Researcher: The target is a STAS/SEC14 domain-containing protein from Gammaproteobacteria: MQRMNYHGHFTLWRENQLIVAKVYGAWSMDTAQDYATQLKDLALSMNGQPWARVVFLDQWQLGTPDFEKVMKDLMSWCVSHQLKYTAYVFQPSHLREHQLDKVINQASDTSQKKIFTHQQDALDWLNSVGFALPSLSNSKC

The starting binder is a nanobody, numbered sequentially along its chain: QLQLVESGGGLVQAGGSMRLSCAASRNIEYALVGWHRQAPGKQRELVAKINANYTSYADSVKGRFTISRDNTKNTVYLQMNSLKVEDTAVYYCAAMRVFEDWGSWGQGTQVTVSS

Co-folded model of the target and the binder:
């Protein structure tokens, strides 16, 4: 019984002007294309306003080399659609660092990006550049 | 703080249908909301989730359960059809949190499917 494809998945959602992605397992080309489609839809929901993203990579085992083109095209599209900042969060001991470098440091991605080992540091940085999470203690719209 | 309240549970015969509601204290149009369940002696498991117009389901419920959202009521629904005894559980609604995984848990609603 083959098990590789059932581990490849993501969760992706929007908090205010911040898009949050948690990515898991080994991705197929279909998963990468689905991610790109959903990310573009969330970005378009920003109605042309600047936005930022935080991406949690700790559980990500990458994918086949073919998805690199999908990710390159996606990042170029995001930059042309007001992506300003990207925070990546992962523990180096959990990931094969050289394989992630091709995804994170793509030349077509001119957004300001930083790598963090702790999620609070990533969110503090995004707050410092204007992209804070909304307060969850506020129960009124 | 986001608050989620589940309702709609009860007793139903196998093969029957039931709809659960998850009412939110604020707008959840772009939130990631999930229905989870915990059967006696089992771990809590994700059953269905919704994010904007995107839905996904656990294999055990595909084709039988439907998650949906009504943004005017700030409510997420779980429509459960063709219910099985194995669906007996406490059902919980939760939202994805950046620092934590699922959070903002409600108190749950019991679903009991009798043979």
């Amino acid at each position: 019984m083959q098990r590789m494809n059932y581990h490849g998945h993501f969760t992706l959602w929007r908090e205010n002007q911040l898009i949050v992605a948690k990515v898991y397992g080994a991705w197929s080309m279909d998963t990468a294309q689905d991610y790109a489609t959903q990310l573009k839809d969330l970005a378009l929901s920003m109605n042309g306003q600047p936005w930022a993203r935080v991406v949690f990579l700790d559980q990500w085992q990458l994918g086949t080399p073919d998805f690199e083109k999908v990710m390159k095209d996606l990042m170029s599209w995001c930059v042309s659609h007001q992506l300003k900042y990207t925070a990546y969060v992962f523990q180096p001991s959990h990931l094969r660092e050289h394989q992630l470098d091709k995804v994170i440091n793509q030349a077509s991605d001119t957004s300001q990006k930083k790598i963090f080992t702790h999620q609070q540091d990533a969110l503090d940085w995004l707050n410092s550049v204007g992209f804070a999470l909304p307060s969850l203690s506020n129960s009124k719209c | 703080q986001l608050q989620l309240v589940e309702s709609g549970g009860g007793l139903v015969q196998a093969g029957g249908s039931m709809r659960l509601s998850c009412a939110a204290s604020r707008n959840i149009e772009y939130a990631l909301v999930g229905w989870h369940r915990q059967a006696p002696g089992k771990q809590r498991e994700l059953v269905a989730k919704i994010n904007a117009n995107y839905t996904s389901y656990a294999d055990s419920v595909k084709g039988r359960f439907t998650i949906s959202r009504d943004n005017t009521k700030n409510t997420v629904y779980l429509q459960m059809n063709s219910l099985k005894v194995e669906d007996t559980a406490v059902y919980y609604c939760a939202a994805m949190r950046v620092f934590e995984d699922w959070g903002s848990w409600g108190q749950g609603t019991q679903v009991t499917v009798s043979s």

How does it sit?

Modeller: Every structure and binding outcome here is predicted, not measured. In the binder's CDR1 loop, Tyr30 rests against target Arg14 and Ser45, and Leu32 against target Thr11 and Trp13. CDR2 meets that strand at target Leu12 and Trp13, and a helix at target Gln38 and Asp41. CDR3 touches target Trp13, makes polar bonds to target Lys22, and covers a hydrophobic patch including target Val20, Phe56, Leu123 and Leu133.

Researcher: What about glutamate in place of binder Met96, which lies against target Trp13?

Modeller: That is predicted to weaken binding. No reliable pose emerges, but a charge is probably a poor substitute for methionine beside an aromatic ring.

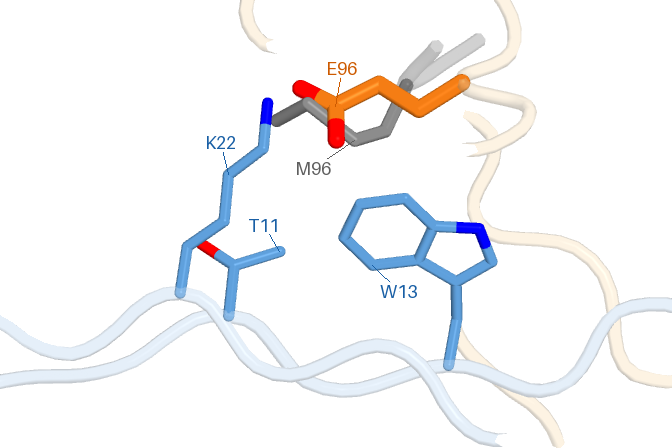
Glutamate (orange) in place of binder Met96 (gray), with target Thr11, Trp13 and Lys22 (blue). Throughout, dashed lines are the polar contacts of just the one model drawn; some don't hold up in repeat predictions, and the text doesn't count them.

Researcher: And aspartate in place of both binder Asn51 and Tyr54?

Modeller: Asn51 hydrogen-bonds to the backbone of target Leu12 and touches target Trp13. Tyr54 leans on target Gln38 and Asp41, hydrogen-bonding to the latter. The pair is predicted to be severely damaging, with no dependable pose. Repulsion from target Asp41 may contribute, though the swaps cannot be separated.

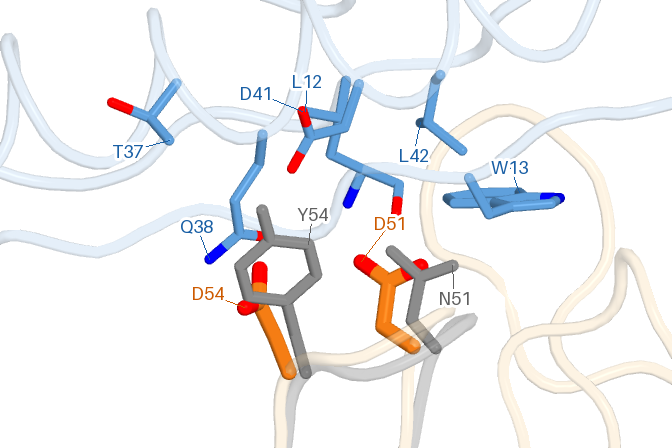
Aspartates in place of binder Asn51 and Tyr54, overlaid on the incumbent's pose, with target Leu12, Trp13, Gln38 and Asp41.

Researcher: Isoleucine in place of binder Leu32, with asparagine in place of Asp101?

Modeller: Leu32 contacts target Thr11 and Trp13, and Asp101 forms a salt bridge with target Lys22. This candidate greatly underperforms in silico and cannot be placed confidently. The lost charge, the altered branching or both could be responsible.

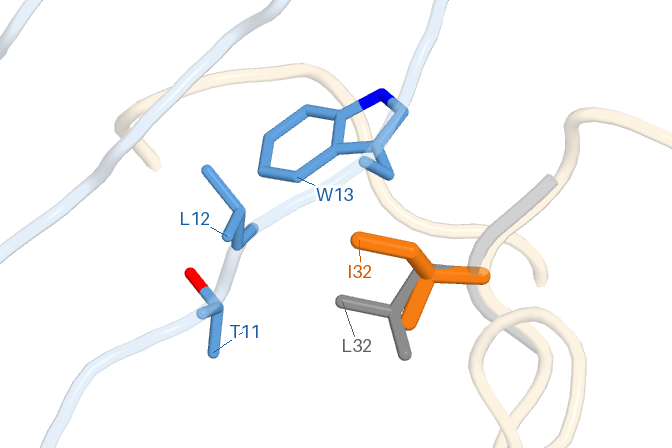
Isoleucine in place of binder Leu32, overlaid on the incumbent's pose, with target Thr11, Leu12 and Trp13.

Researcher: Phenylalanine in place of binder Arg97, plus isoleucine in place of Phe99?

Modeller: Arg97 touches target Leu136, and its backbone hydrogen-bonds to target Lys22. Phe99 sits against target Gln119 and Leu123. The combination is computed to be unfavorable. Its pose is uncertain, so contacts offer no explanation.

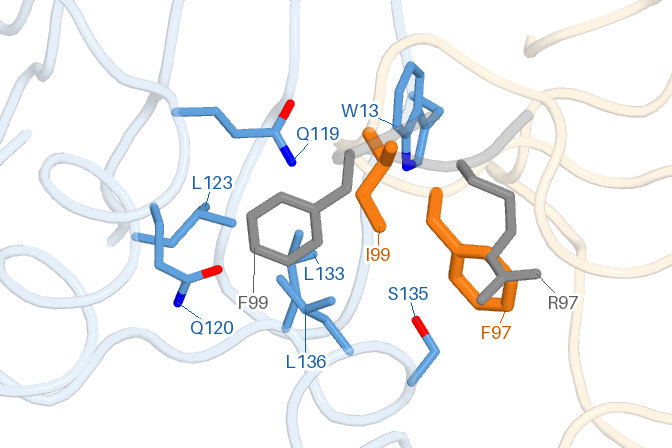
Phenylalanine in place of binder Arg97 and isoleucine in place of Phe99, with target Gln119, Leu123 and Leu136.

Researcher: What about just isoleucine in place of binder Asn51, the partner of target Leu12 and Trp13?

Modeller: It is predicted to weaken binding sharply, leaving no trustworthy pose. Isoleucine's side chain cannot hydrogen-bond, which suggests that the link to the target backbone matters.

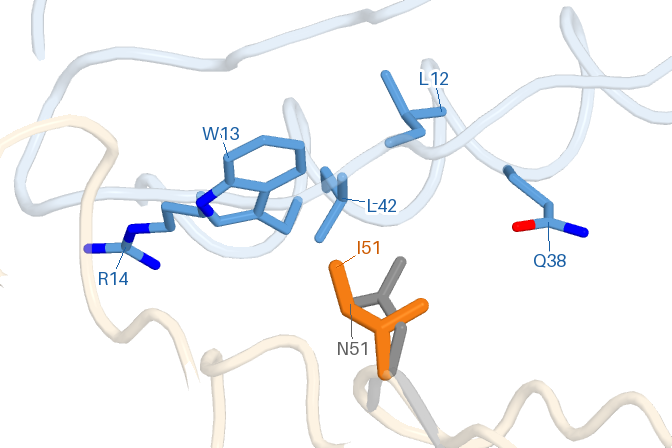
Isoleucine in place of binder Asn51, overlaid on the incumbent's pose, with target Leu12 and Trp13.

Researcher: Methionine in place of that Asn51, with tryptophan in place of binder Asp101, which pairs with target Lys22?

Modeller: The candidate underperforms in silico. Its placement is unresolved, but giving up both polar partners is a plausible cause.

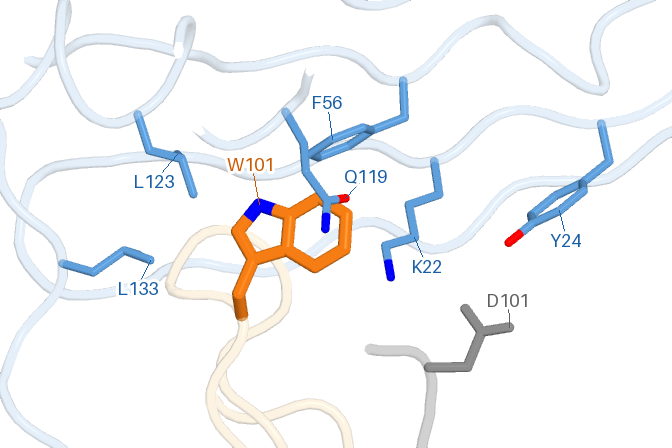
Tryptophan in place of binder Asp101, overlaid on the incumbent's pose, with target Lys22 and Tyr24.

Researcher: Glutamate in place of binder Met96 again, now with leucine in place of Phe99?

Modeller: Met96 touches target Trp13, and Phe99 target Gln119 and Leu123. This is predicted to be damaging, without a clear pose. The glutamate is unfavorable alone, so leucine's share is unknown.

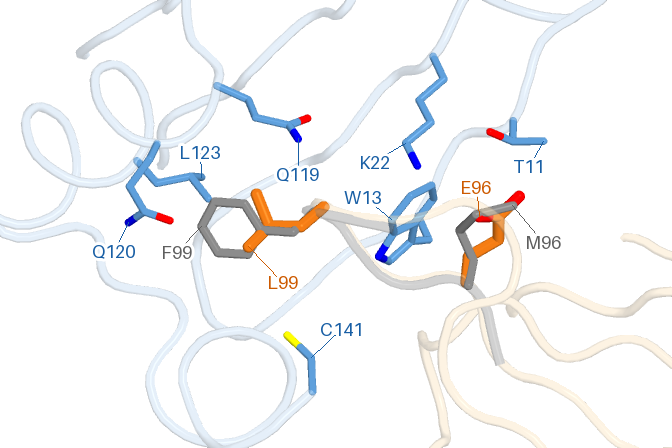
Glutamate in place of binder Met96 and leucine in place of Phe99, with target Trp13, Gln119 and Leu123.

Researcher: Lysine in place of binder Asn53, with tyrosine in place of Phe99?

Modeller: Asn53 has no consistent contact, while Phe99 meets target Gln119 and Leu123. The pair is predicted to strengthen binding and becomes the incumbent. Lys53 forms a salt bridge with target Asp41. Tyr99 keeps the old ring's contacts and adds target Leu136, which binder Arg97 releases. Either charge pairing or broader packing could explain the gain.

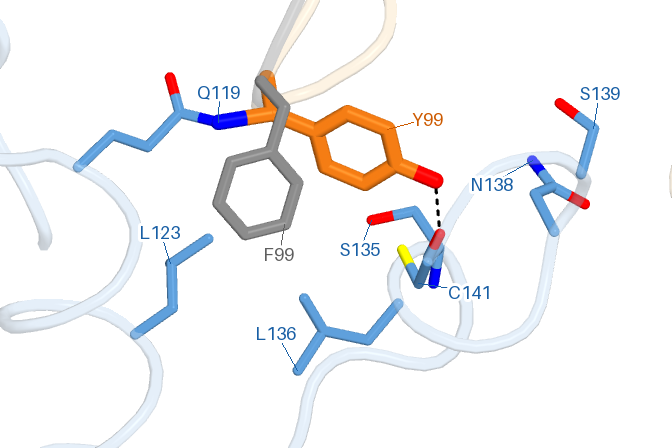
Tyrosine in place of binder Phe99, with target Gln119, Leu123 and Leu136.

Researcher: Isoleucine in place of binder Val98?

Modeller: Val98 now nestles among target Val20, Phe56, Leu123 and Leu133, its backbone bonded to target Lys22. The swap is predicted to be tolerated, without gain, so valine stays. Isoleucine trades target Leu123 for Glu15 and keeps the rest, suggesting room for either aliphatic side chain.

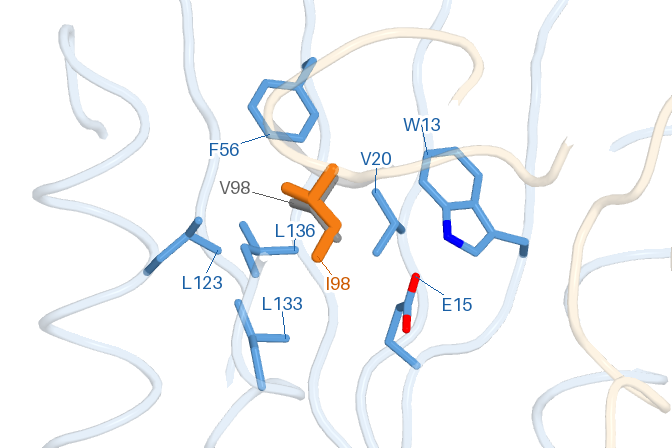
Isoleucine in place of binder Val98, with target Glu15, Val20, Phe56 and Leu133.

Researcher: Leucine in place of binder Tyr54, which lies on target Gln38 and Asp41?

Modeller: That is computed to be unfavorable, and no firm pose results. Leucine lacks both ring and hydroxyl, and this polar stretch of helix may need either.

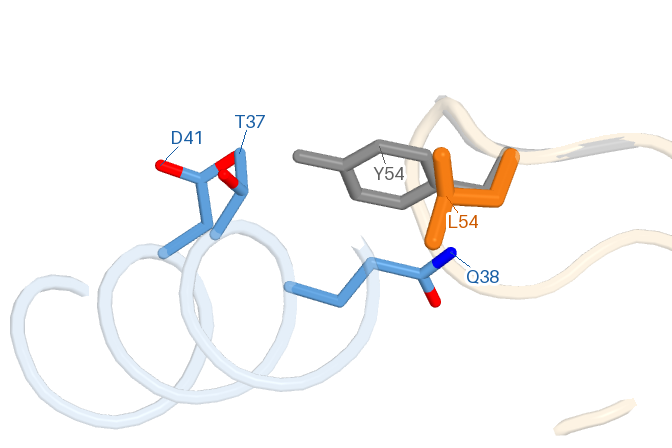
Leucine in place of binder Tyr54, overlaid on the incumbent's pose, with target Thr37, Gln38 and Asp41.

Researcher: Serine in place of binder Tyr57, which has no stable target contact?

Modeller: The candidate matches the incumbent in silico and is not kept. Serine makes no lasting contact either, so the position probably contributes little to the interface.

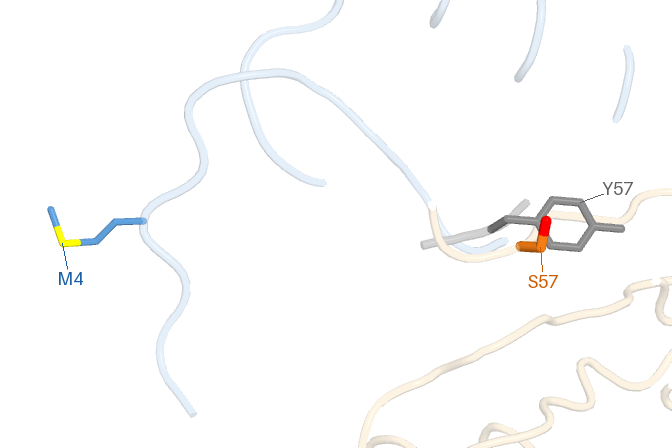
Serine in place of binder Tyr57, with target Met4.

Researcher: Threonine in place of binder Arg97, whose backbone bonds to target Lys22?

Modeller: It outperforms the incumbent in silico and is carried forward. The same bond persists, so contacts don't explain the gain. Perhaps a short, beta-branched residue steadies the loop, or removing positive charge near target Lys22 helps.

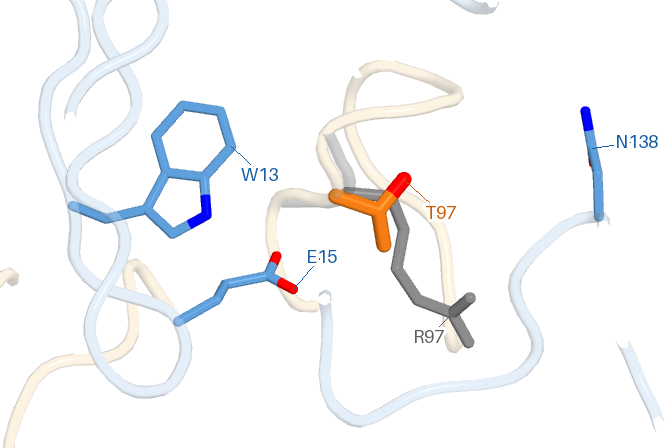
Threonine in place of binder Arg97, with target Trp13, Glu15 and Asn138.

Researcher: Asparagine in place of binder Tyr54, against target Gln38 and Asp41?

Modeller: This is predicted to weaken binding. Asparagine retains target Gln38 but loses Asp41, and binder Leu32 loses target Thr11. Alongside the leucine result, this suggests that tyrosine's reach and hydrogen bond work together.

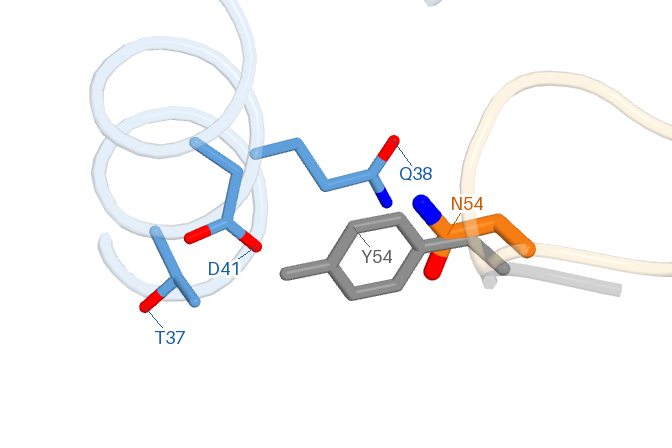
Asparagine in place of binder Tyr54, with target Thr37, Gln38 and Asp41.

Researcher: Lysine in place of binder Thr97, with its backbone bond to target Lys22?

Modeller: Lysine underperforms in silico, although the bond survives. Like arginine, it is long and positive, and either trait may be the drawback.

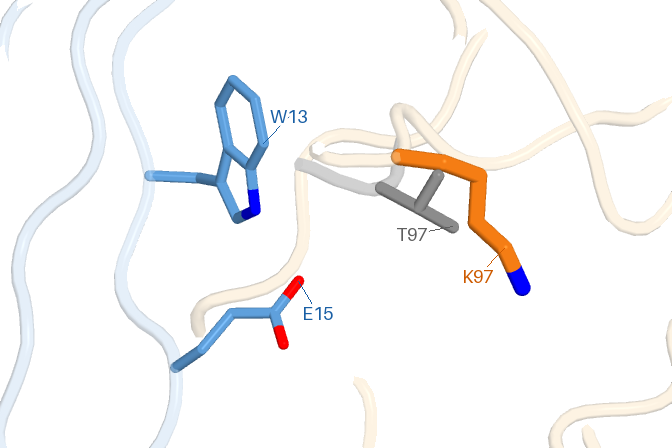
Lysine in place of binder Thr97, with target Trp13 and Glu15.

Researcher: And tryptophan in place of that same Thr97?

Modeller: It is computed to be strongly unfavorable. It keeps the backbone bond and even adds contact with target Leu136. Since tryptophan is neutral, a preference for compactness fits this position's results better than charge alone.

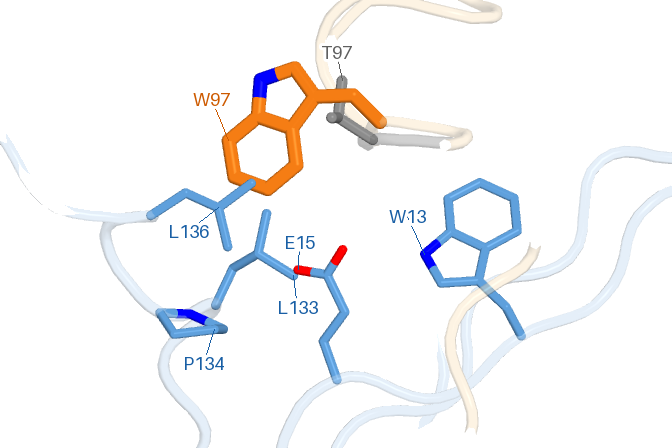
Tryptophan in place of binder Thr97, with target Trp13, Glu15 and Leu136.

Researcher: Leucine in place of binder Ala52, which makes no regular contact?

Modeller: The swap is predicted to be advantageous and joins the incumbent. Leucine reaches target Asp41 and Leu42, probably filling space along the helix that alanine leaves open.

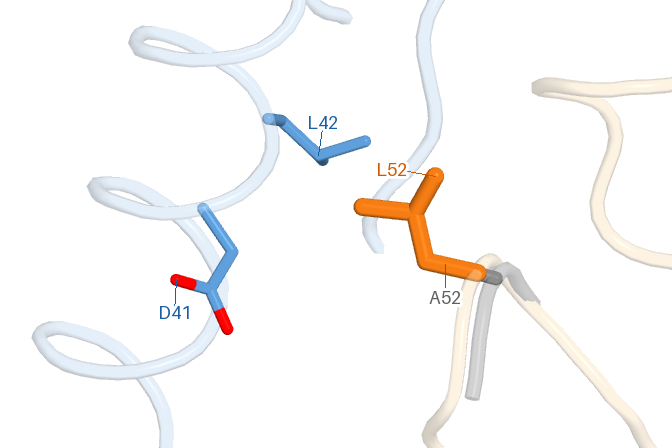
Leucine in place of binder Ala52, with target Asp41 and Leu42.

Researcher: Arginine in place of binder Tyr30?

Modeller: Tyr30 rests on target Arg14 and Ser45, with a backbone-to-backbone hydrogen bond to the former. The swap is predicted to be highly damaging. Arginine still touches both but loses that bond and puts a positive charge beside target Arg14, so repulsion is a likely cause.

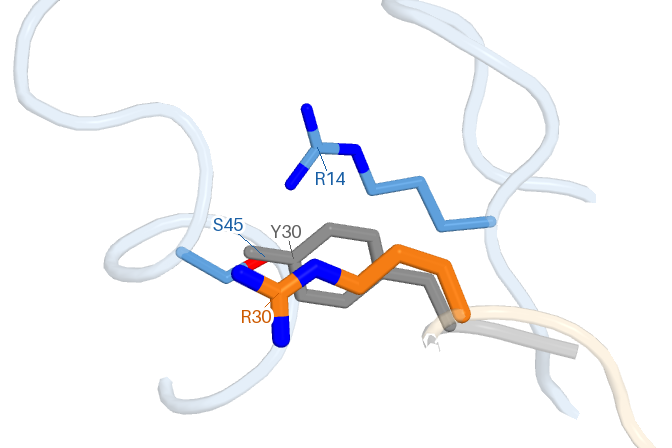
Arginine in place of binder Tyr30, with target Arg14 and Ser45.

Researcher: Which design leads overall?

Modeller: The binder carrying Leu52, Lys53, Thr97 and Tyr99: QLQLVESGGGLVQAGGSMRLSCAASRNIEYALVGWHRQAPGKQRELVAKINLKYTSYADSVKGRFTISRDNTKNTVYLQMNSLKVEDTAVYYCAAMTVYEDWGSWGQGTQVTVSS

It far outperforms the start in silico, with moderate confidence in the modelled interface. Binder Lys53's salt bridge and Tyr99's contact with target Leu136 no longer appear, so neither is a secure explanation.

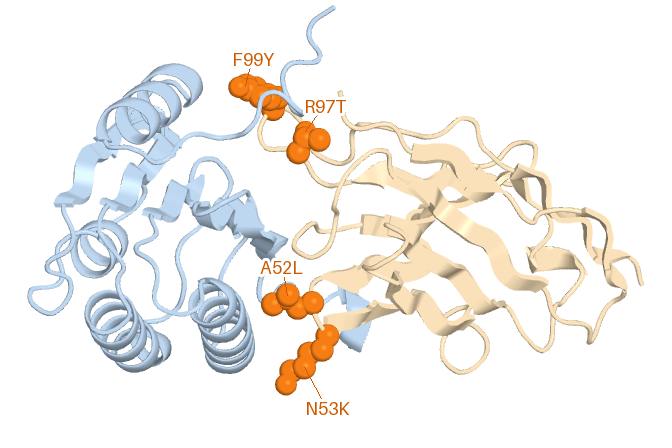
The final complex, with the target pale blue, the binder pale orange and side chains differing from the start as orange spheres.

Researcher: What does this target want from a binder?

Modeller: Along the target strand, the predictions favor binder Tyr30 against target Arg14, binder Asn51 bonded to the backbone of target Leu12, and nonpolar packing on target Trp13, as from binder Met96. At the helix, they favor binder Leu52 for packing and Tyr54 for reaching target Asp41. In CDR3, they favor compact threonine at 97 and accept valine or isoleucine at 98 on the hydrophobic patch. An aromatic ring at binder 99 and aspartate at 101, which bonds to target Lys22 and Tyr24, also look useful, though that evidence comes from paired swaps. On the binder, the predictions argue against positive charge at 30, losing the hydrogen bond at 51, shorter side chains at 54, an acid at 96, and long or bulky residues at 97.